Designing a nanobody against a bacterial HTH arsR-type domain-containing protein

Target sequence: MNSIFKALADPTRRKVLELLRERPMTAGELADRFPVSRPTMSAHFAVLKEADLIDSLKIGTTITYQLKLTVLEDALLGFARLFSPTAEEPATPRTDPTPPQEGTTK

Starting nanobody, numbered sequentially rather than by an antibody scheme: QLQLVESGGGLVQAGGSLRLSCTASGSALIMGWFRQGPGKEREFVASILVILGLTYYADSVKGRFTISRDNAKNTLYLQMNSLKSEDTAVYYCAALTVSESGEPSDHWGKGTRVTVSS

Predicted structure:
Amino acid sequence: MNSIFKALADPTRRKVLELLRERPMTAGELADRFPVSRPTMSAHFAVLKEADLIDSLKIGTTITYQLKLTVLEDALLGFARLFSPTAEEPATPRTDPTPPQEGTTK
Amino acid sequence: QLQLVESGGGLVQAGGSLRLSCTASGSALIMGWFRQGPGKEREFVASILVILGLTYYADSVKGRFTISRDNAKNTLYLQMNSLKSEDTAVYYCAALTVSESGEPSDHWGKGTRVTVSS
Repeated sequence: MNSIFKALADPTRRKVLELLRERPMTAGELADRFPVSRPTMSAHFAVLKEADLIDSLKIGTTITYQLKLTVLEDALLGFARLFSPTAEEPATPRTDPTPPQEGTTK
Repeated sequence: QLQLVESGGGLVQAGGSLRLSCTASGSALIMGWFRQGPGKEREFVASILVILGLTYYADSVKGRFTISRDNAKNTLYLQMNSLKSEDTAVYYCAALTVSESGEPSDHWGKGTRVTVSS
């Protein structure tokens, strides 16, 4: 979960995913869309791949990427759960009457 | 901080339609709608992953409600059709943002009231 949010924190990586929503693209095609170095783009692809947001296929020297939706769909489900009122009252008694948070508002 | 302002709530007859809007002051990764009916806990309605347009719906609204977004206006919509008395609630716009370090943060509007009368 946390790795997907870190992967999505960077606007270049978000744009890569937008492009791959349309179709699979080669590493070269993707890199050509951005004003950053090829090593920087390769690092972005590695972060996305490690977060399981993209797959790669290598044919010869060409790497083609495609979007994976499974992890993103799970993140949307997680969003629904995180804000659910089943953030349930803990069965344990309150341990601190000082709410360090009005975030006792829920 | 991200501000969310809902509008479009009101009184509507059962079977009718209503469209809610939520204008955001900035970008979010995920946006969505929650609702709280009288005497009930807040419940999820629908969400959208902003950059890709992927949507997810609660079973109770699937097929009747449609979430969508106008990226140019930074505005989230909820089209509500075939409304039932059970849909009576205060509807809240919610958003998830992610910092440069990857830390998520949730944001909430003040809500807009929807009343479905029979």

All structures and outcomes here are computed rather than measured, with effects on binding estimated by scoring the interfaces of predicted complexes.

1. What happens when binder threonine 97 is changed to serine? Result: The mutant scores above the starting design and becomes the parent, the design on which further mutations are made. Neither side chain keeps a contact with the target, although binder Ile30 now rests against target Ala75. Removing a methyl group may help indirectly, by letting the binder settle differently.

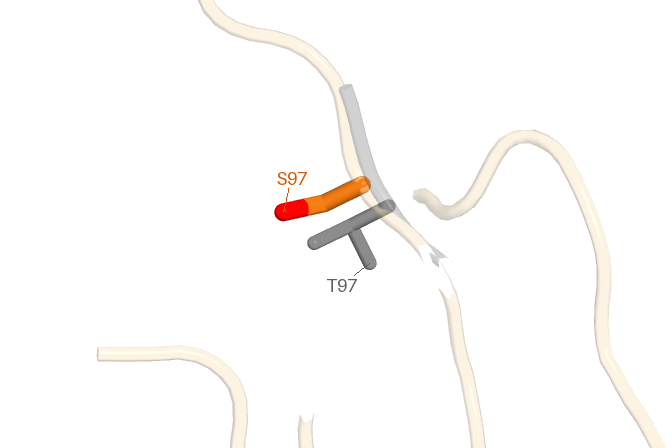
Threonine 97 to serine, with the old side chain gray and the new one orange; target residues, blue in other close-ups, are too distant to appear. The close-ups each come from a single predicted structure, whose polar contacts are dashed; the text goes by what most predictions agree on, which may be fewer bonds.

2. How does the parent respond to glycine 32 to methionine, glycine 102 to tryptophan and proline 104 to isoleucine? Result: The calculation strongly disfavors this mutant. Met32 reaches target Ala80 and Phe83, Trp102 meets target Phe5 and Lys6, and Ile104 keeps the proline's contact with Phe5. However, the binder shifts, its Leu29 leaving target Phe5 and its Phe34 leaving target Phe79. Bulk in place of glycine may displace existing packing.

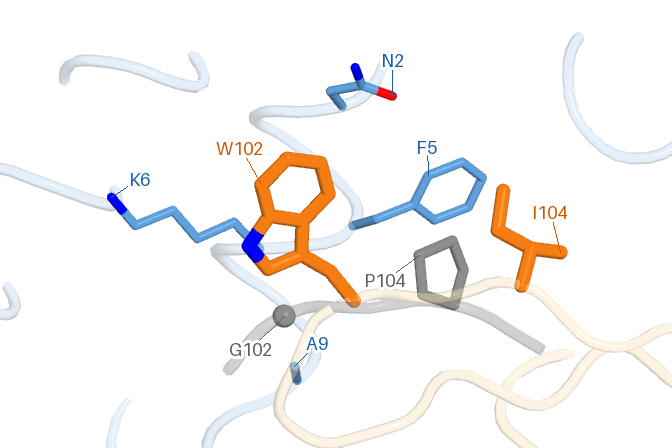
Glycine 102 to tryptophan and proline 104 to isoleucine, with target Asn2, Phe5, Lys6 and Ala9.

3. What comes of serine 47 to threonine with valine 50 to arginine? Result: The pair ranks far lower than the parent. The binder moves, and its residue 47 trades target Phe79 for Leu76. Val50 had no lasting contact, whereas Arg50 brings a positive charge near target Arg14. Repulsion or altered packing could contribute, but neither mutation is tested alone.

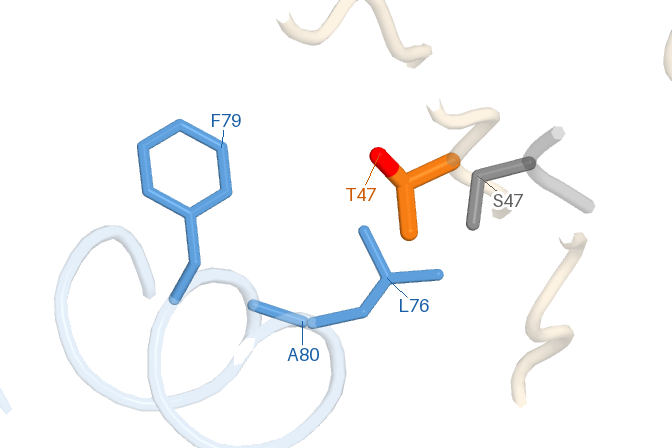
Serine 47 to threonine, with target Leu76, Phe79 and Ala80.

4. How do leucine 96 to methionine, glutamate 100 to tyrosine and serine 101 to aspartate fare? Result: Together they score below the parent. Met96 lies against target Phe5 and Phe79, as leucine did. Tyr100 and Asp101 give up faint contacts with target Ala9 and Lys6, and binder Val98 also leaves Ala9, suggesting a looser fit along this helix.

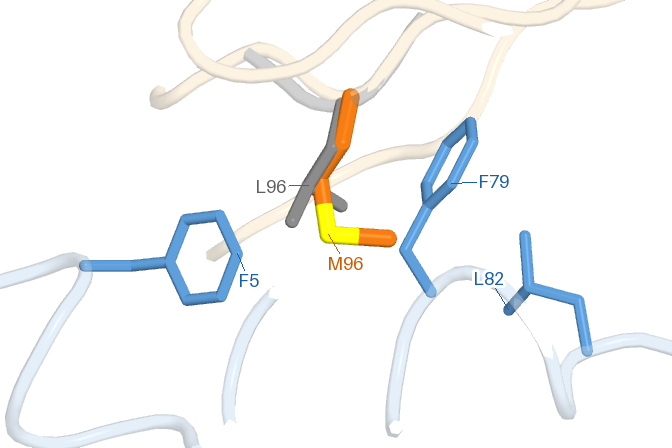
Leucine 96 to methionine, with target Phe5, Phe79 and Leu82.

5. What is the effect of leucine 49 to isoleucine with tyrosine 56 to aspartate? Result: This mutant scores far below the parent. Tyr56 covered target Leu77 and Ala80, but Asp56 finds no partner. Ile49 keeps target Leu76 while losing Leu72, and the binder changes position. A short, charged side chain is probably a poor substitute for a ring on this nonpolar helix, though both mutations may matter.

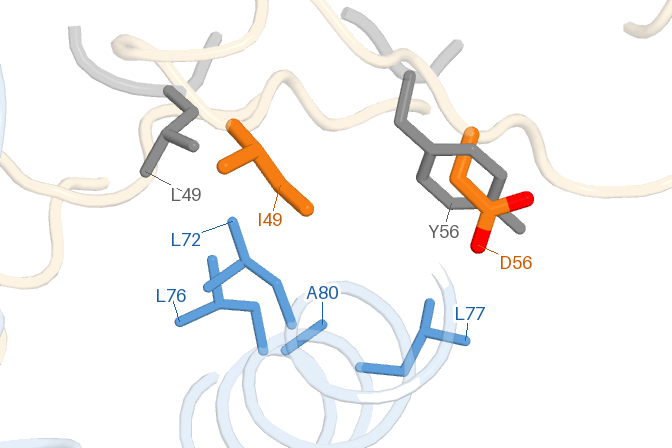
Leucine 49 to isoleucine and tyrosine 56 to aspartate, with target Leu72, Leu76, Leu77 and Ala80.

6. What if serine 47 to threonine is paired with leucine 96 to arginine? Result: The calculation favors the pair, and this mutant becomes the parent. Thr47, with its extra methyl group, touches target Leu76 as well as Phe79. Arg96 preserves the leucine's contacts with target Phe5 and Phe79, plausibly because its long chain and flat, charged tip suit aromatic rings. The gain cannot be assigned to either alone.

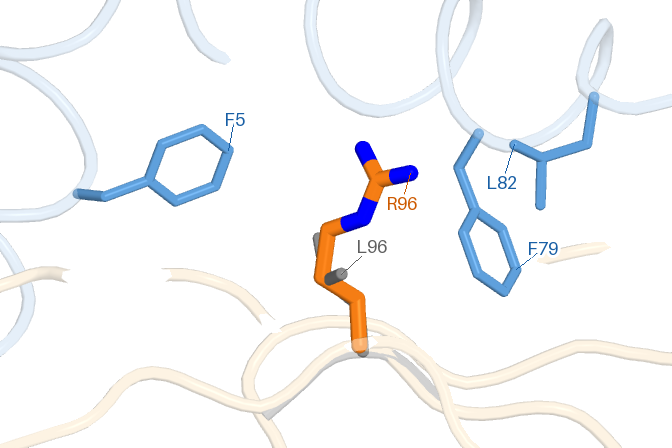
Leucine 96 to arginine, with target Phe5, Phe79 and Leu82.

7. Where do valine 98 to tryptophan, serine 99 to methionine and proline 104 to phenylalanine leave the design? Result: It ranks lower than the parent. Trp98 stays on target Phe5 and exchanges Ala9 for Ile4. Met99 loses a glancing contact with target Ala9, and Phe104 loses the proline's packing on Phe5. Larger hydrophobic side chains do not necessarily reach the target.

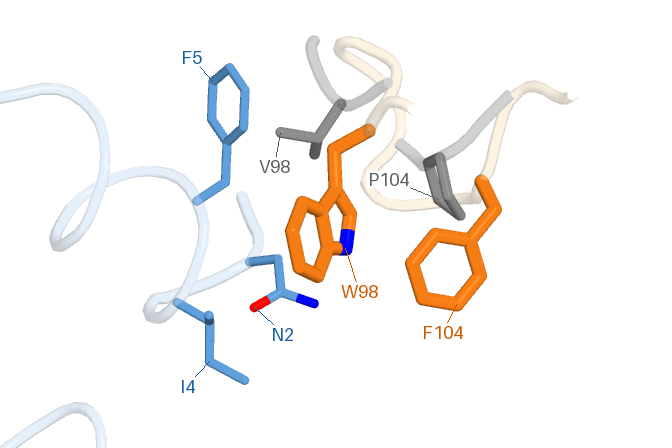
Valine 98 to tryptophan and proline 104 to phenylalanine, with target Asn2, Ile4 and Phe5.

8. What follows from leucine 29 to phenylalanine with alanine 94 to methionine? Result: The mutant is strongly disfavored. Phe29 meets the same target residues as leucine, Phe5 and Leu8, while Met94 presses on target Phe79 and Phe83 where alanine only grazed Phe79. Elsewhere, binder Leu52 and Trp108 lose target Leu17 and Leu82, respectively. The added volume may hold other parts of the interface apart.

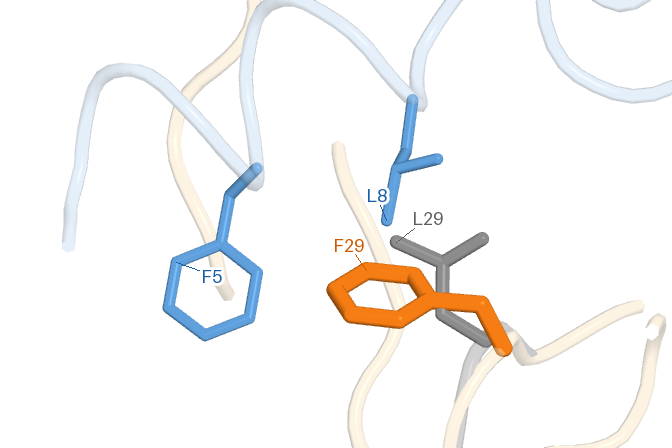
Leucine 29 to phenylalanine, with target Phe5 and Leu8.

9. How does a mutant with threonine 47 to serine, arginine 96 to isoleucine and serine 101 to aspartate compare? Result: It scores below the parent. Ile96 adds target Phe83 to the arginine's partners, but Ser47 loses target Leu76 and Asp101 no longer brushes target Lys6. Binder Phe34 and Trp108 also leave target Leu82, and binder Arg42 leaves Phe83. These losses seem to outweigh the new packing.

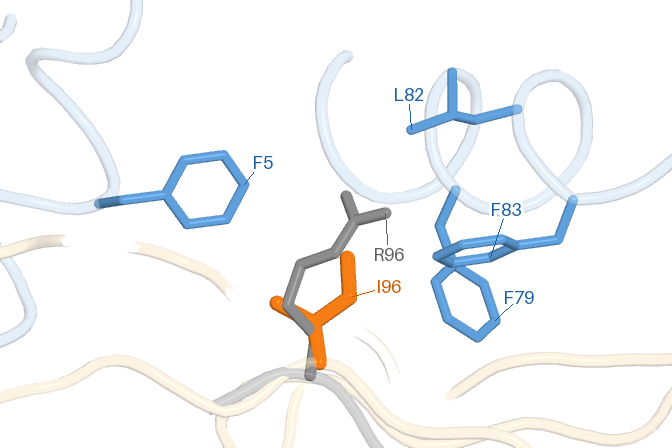
Arginine 96 to isoleucine, with target Phe5, Phe79, Leu82 and Phe83.

10. What about threonine 47 to serine with leucine 49 to isoleucine? Result: The calculation disfavors this combination. In a shifted complex, Ser47 loses target Leu76 and Phe79 and only skims Leu77, while Ile49 swaps target Leu72 for Glu73. Binder Tyr56 gains a hydrogen bond to that glutamate, apparently too little to replace the hydrophobic packing.

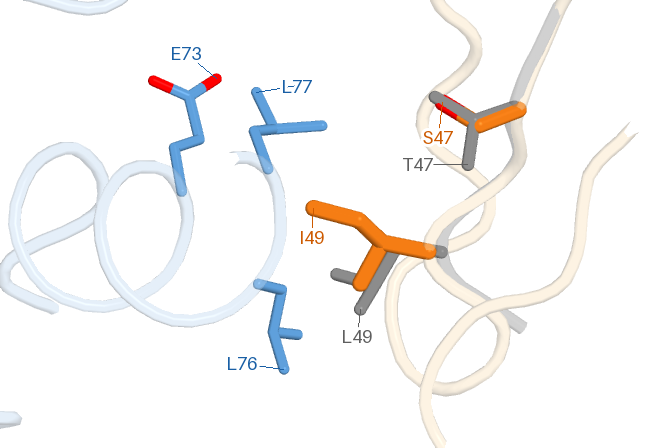
Leucine 49 to isoleucine and threonine 47 to serine, with target Glu73, Leu76 and Leu77.

11. What do leucine 49 to asparagine, leucine 54 to arginine and glutamate 100 to aspartate do together? Result: The mutant ranks far lower than the parent. Replacing a loosely engaged leucine, Arg54 forms a salt bridge with target Glu73 but also approaches the positive target Arg94. Asn49 loses target Leu72, and Asp100 stays peripheral. The binder moves, pulling its Ile30 off target Ala75 and Leu76. Polar groups probably fit poorly among these target leucines.

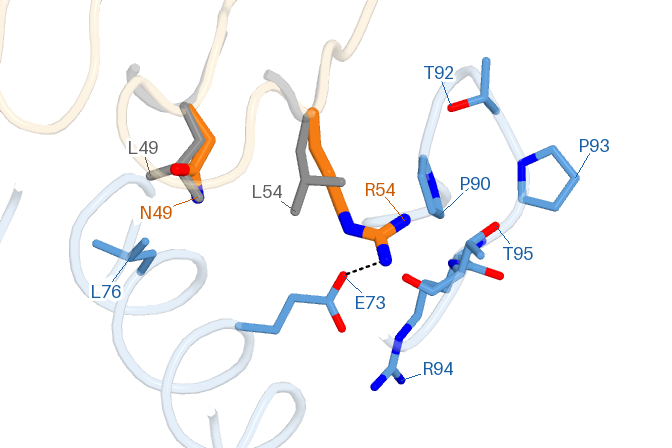
Leucine 54 to arginine and leucine 49 to asparagine, with target residues including Glu73, Leu76 and Arg94.

12. How does leucine 54 to phenylalanine fare alongside glycine 102 to aspartate? Result: The pair scores below the parent. Phe54 settles against target Leu67 and Leu69, where leucine made only light contacts, and binder Ile51 gains target Leu8. Asp102 loses the glycine's marginal contacts with target Phe5, Lys6 and Ala9. The contacts do not readily explain the drop; losing glycine's flexibility is one possibility.

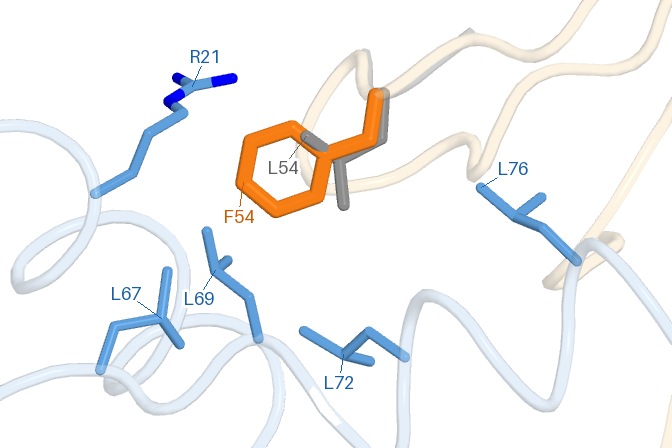
Leucine 54 to phenylalanine, with target Arg21, Leu67, Leu69, Leu72 and Leu76.

13. What happens with isoleucine 30 to methionine and alanine 95 to phenylalanine? Result: This mutant is disfavored. Met30 retains target Ala75, Leu76 and Phe79, and Phe95, like alanine, hardly reaches Phe79. Binder Leu52 loses target Leu17, but the contacts at the mutated positions offer no explanation.

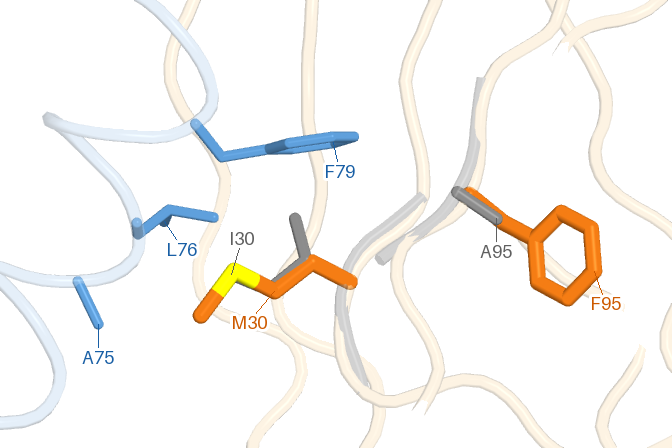
Isoleucine 30 to methionine and alanine 95 to phenylalanine, with target Ala75, Leu76 and Phe79.

14. What is the outcome of threonine 47 to serine, arginine 96 to leucine and aspartate 106 to glutamine? Result: The design scores far below the parent. Unlike the lightly touching aspartate, Gln106 hydrogen-bonds to the backbone of target Leu82 and lies against Phe83. Leu96 keeps target Phe5 and Phe79, but Ser47 loses target Leu76. As the binder shifts, its Phe34, Arg42 and Tyr56 lose target Leu82, Phe83 and Ala80, respectively. Undoing mutant 6 probably explains part of the fall.

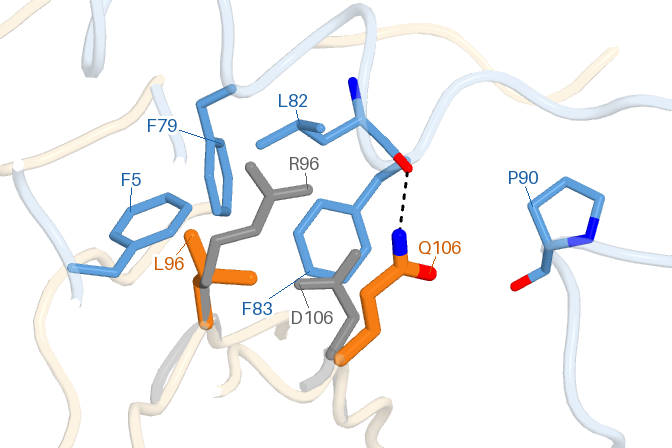
Arginine 96 to leucine and aspartate 106 to glutamine, with target Phe5, Phe79, Leu82, Phe83 and Pro90.

15. How does the parent respond to valine 50 to arginine, serine 99 to aspartate and glutamate 100 to tyrosine? Result: The mutant ranks higher and becomes the parent. Unlike valine, Arg50 rests against target Arg14 despite their like charges, perhaps because arginines can stack. Asp99 and Tyr100 give up faint contacts with target Ala9, which binder Val98 also leaves. Arg50 and Tyr100 each appeared in a disfavored mutant, so context seems to matter, and no single mutation earns the credit.

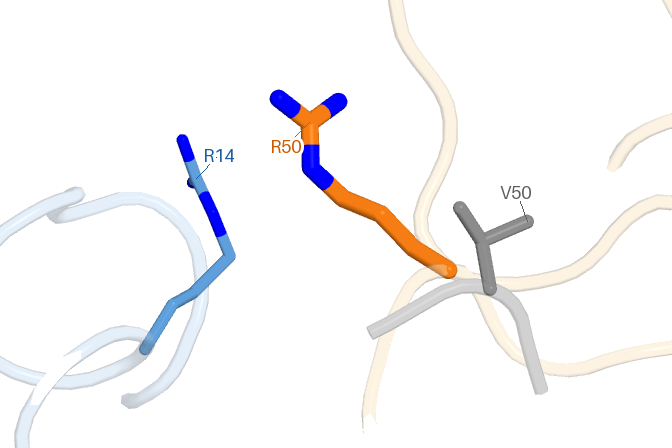
Valine 50 to arginine, with target Arg14.

16. What comes of methionine 31 to aspartate, arginine 96 to valine and glycine 102 to leucine? Result: The calculation strongly disfavors the set. Asp31 still only grazes target Phe79, Val96 keeps target Phe5 and Phe79, and Leu102 loses a slight contact with target Lys6. The binder repositions, separating its Phe34 from target Leu82 and its Arg42 from target Phe83. With so little local change, the cause may lie in the nanobody's own shape.

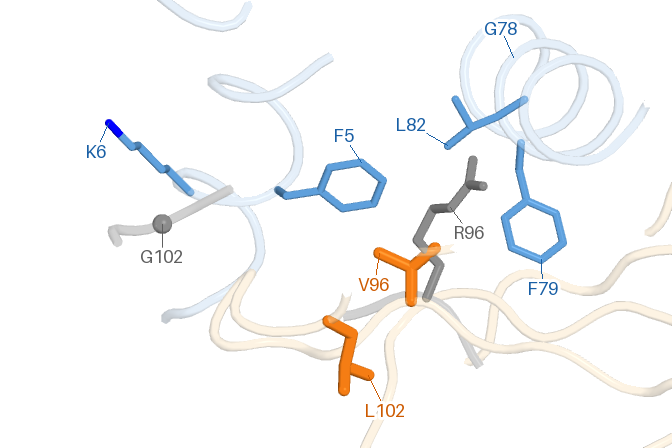
Arginine 96 to valine and glycine 102 to leucine, with target Phe5, Lys6, Gly78, Phe79 and Leu82.

17. What is the effect of alanine 95 to leucine with serine 101 to methionine? Result: The mutant ranks lower than the parent. Leu95 remains at the fringe of target Phe79, and Met101 loses the serine's light touch on target Lys6. Binder Leu54 gains target Leu69, but binder Leu52 loses target Leu17 and Leu67, possibly a poor exchange.

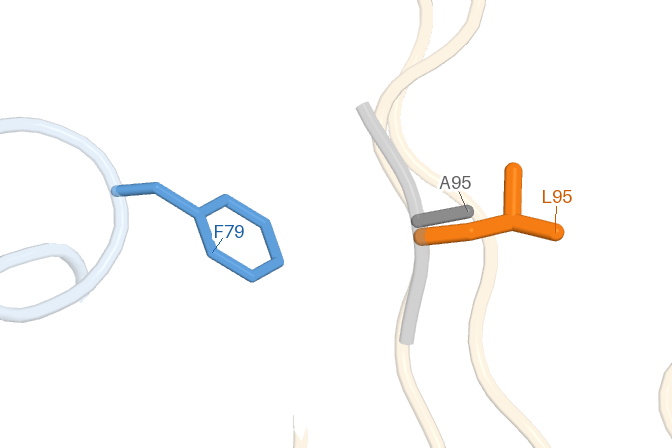
Alanine 95 to leucine, with target Phe79.

The best design is mutant 15, which scores far above the start and has a confidently predicted interface. It carries Ser97 from mutant 1, Thr47 and Arg96 from mutant 6, and its own Arg50, Asp99 and Tyr100.

Final sequence: QLQLVESGGGLVQAGGSLRLSCTASGSALIMGWFRQGPGKEREFVATILRILGLTYYADSVKGRFTISRDNAKNTLYLQMNSLKSEDTAVYYCAARSVDYSGEPSDHWGKGTRVTVSS

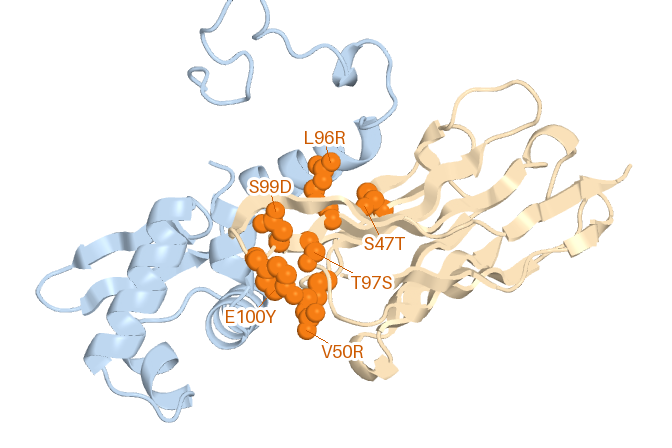
The final complex, with the target pale blue, the binder pale orange and side chains that differ from the start as orange spheres.

Against this target, the predictions favor a broad, mostly hydrophobic binding surface. Binder Ile30, Phe34, Phe44, Thr47, Leu49, Leu54, Tyr56 and Trp108 cover the target helix from Leu72 to Ala80 and the adjoining Leu82 and Phe83. Binder Leu29, Val98 and Pro104 gather around target Phe5, with Arg96, favored together with Thr47, spanning target Phe5 and Phe79. The aliphatic Ile51 and Leu52 of the binder lie along the target helix from Arg14 to Arg21.

The calculations favor keeping leucine at binder position 49, tyrosine at 56, and small residues at 32, 94, 95, 101 and 102, although this evidence comes from combined mutations. They argue against adding bulk where packing already exists, putting polar or charged replacements at 49, 54 or 56, and gaining a hydrogen bond or salt bridge at the cost of the wider hydrophobic fit.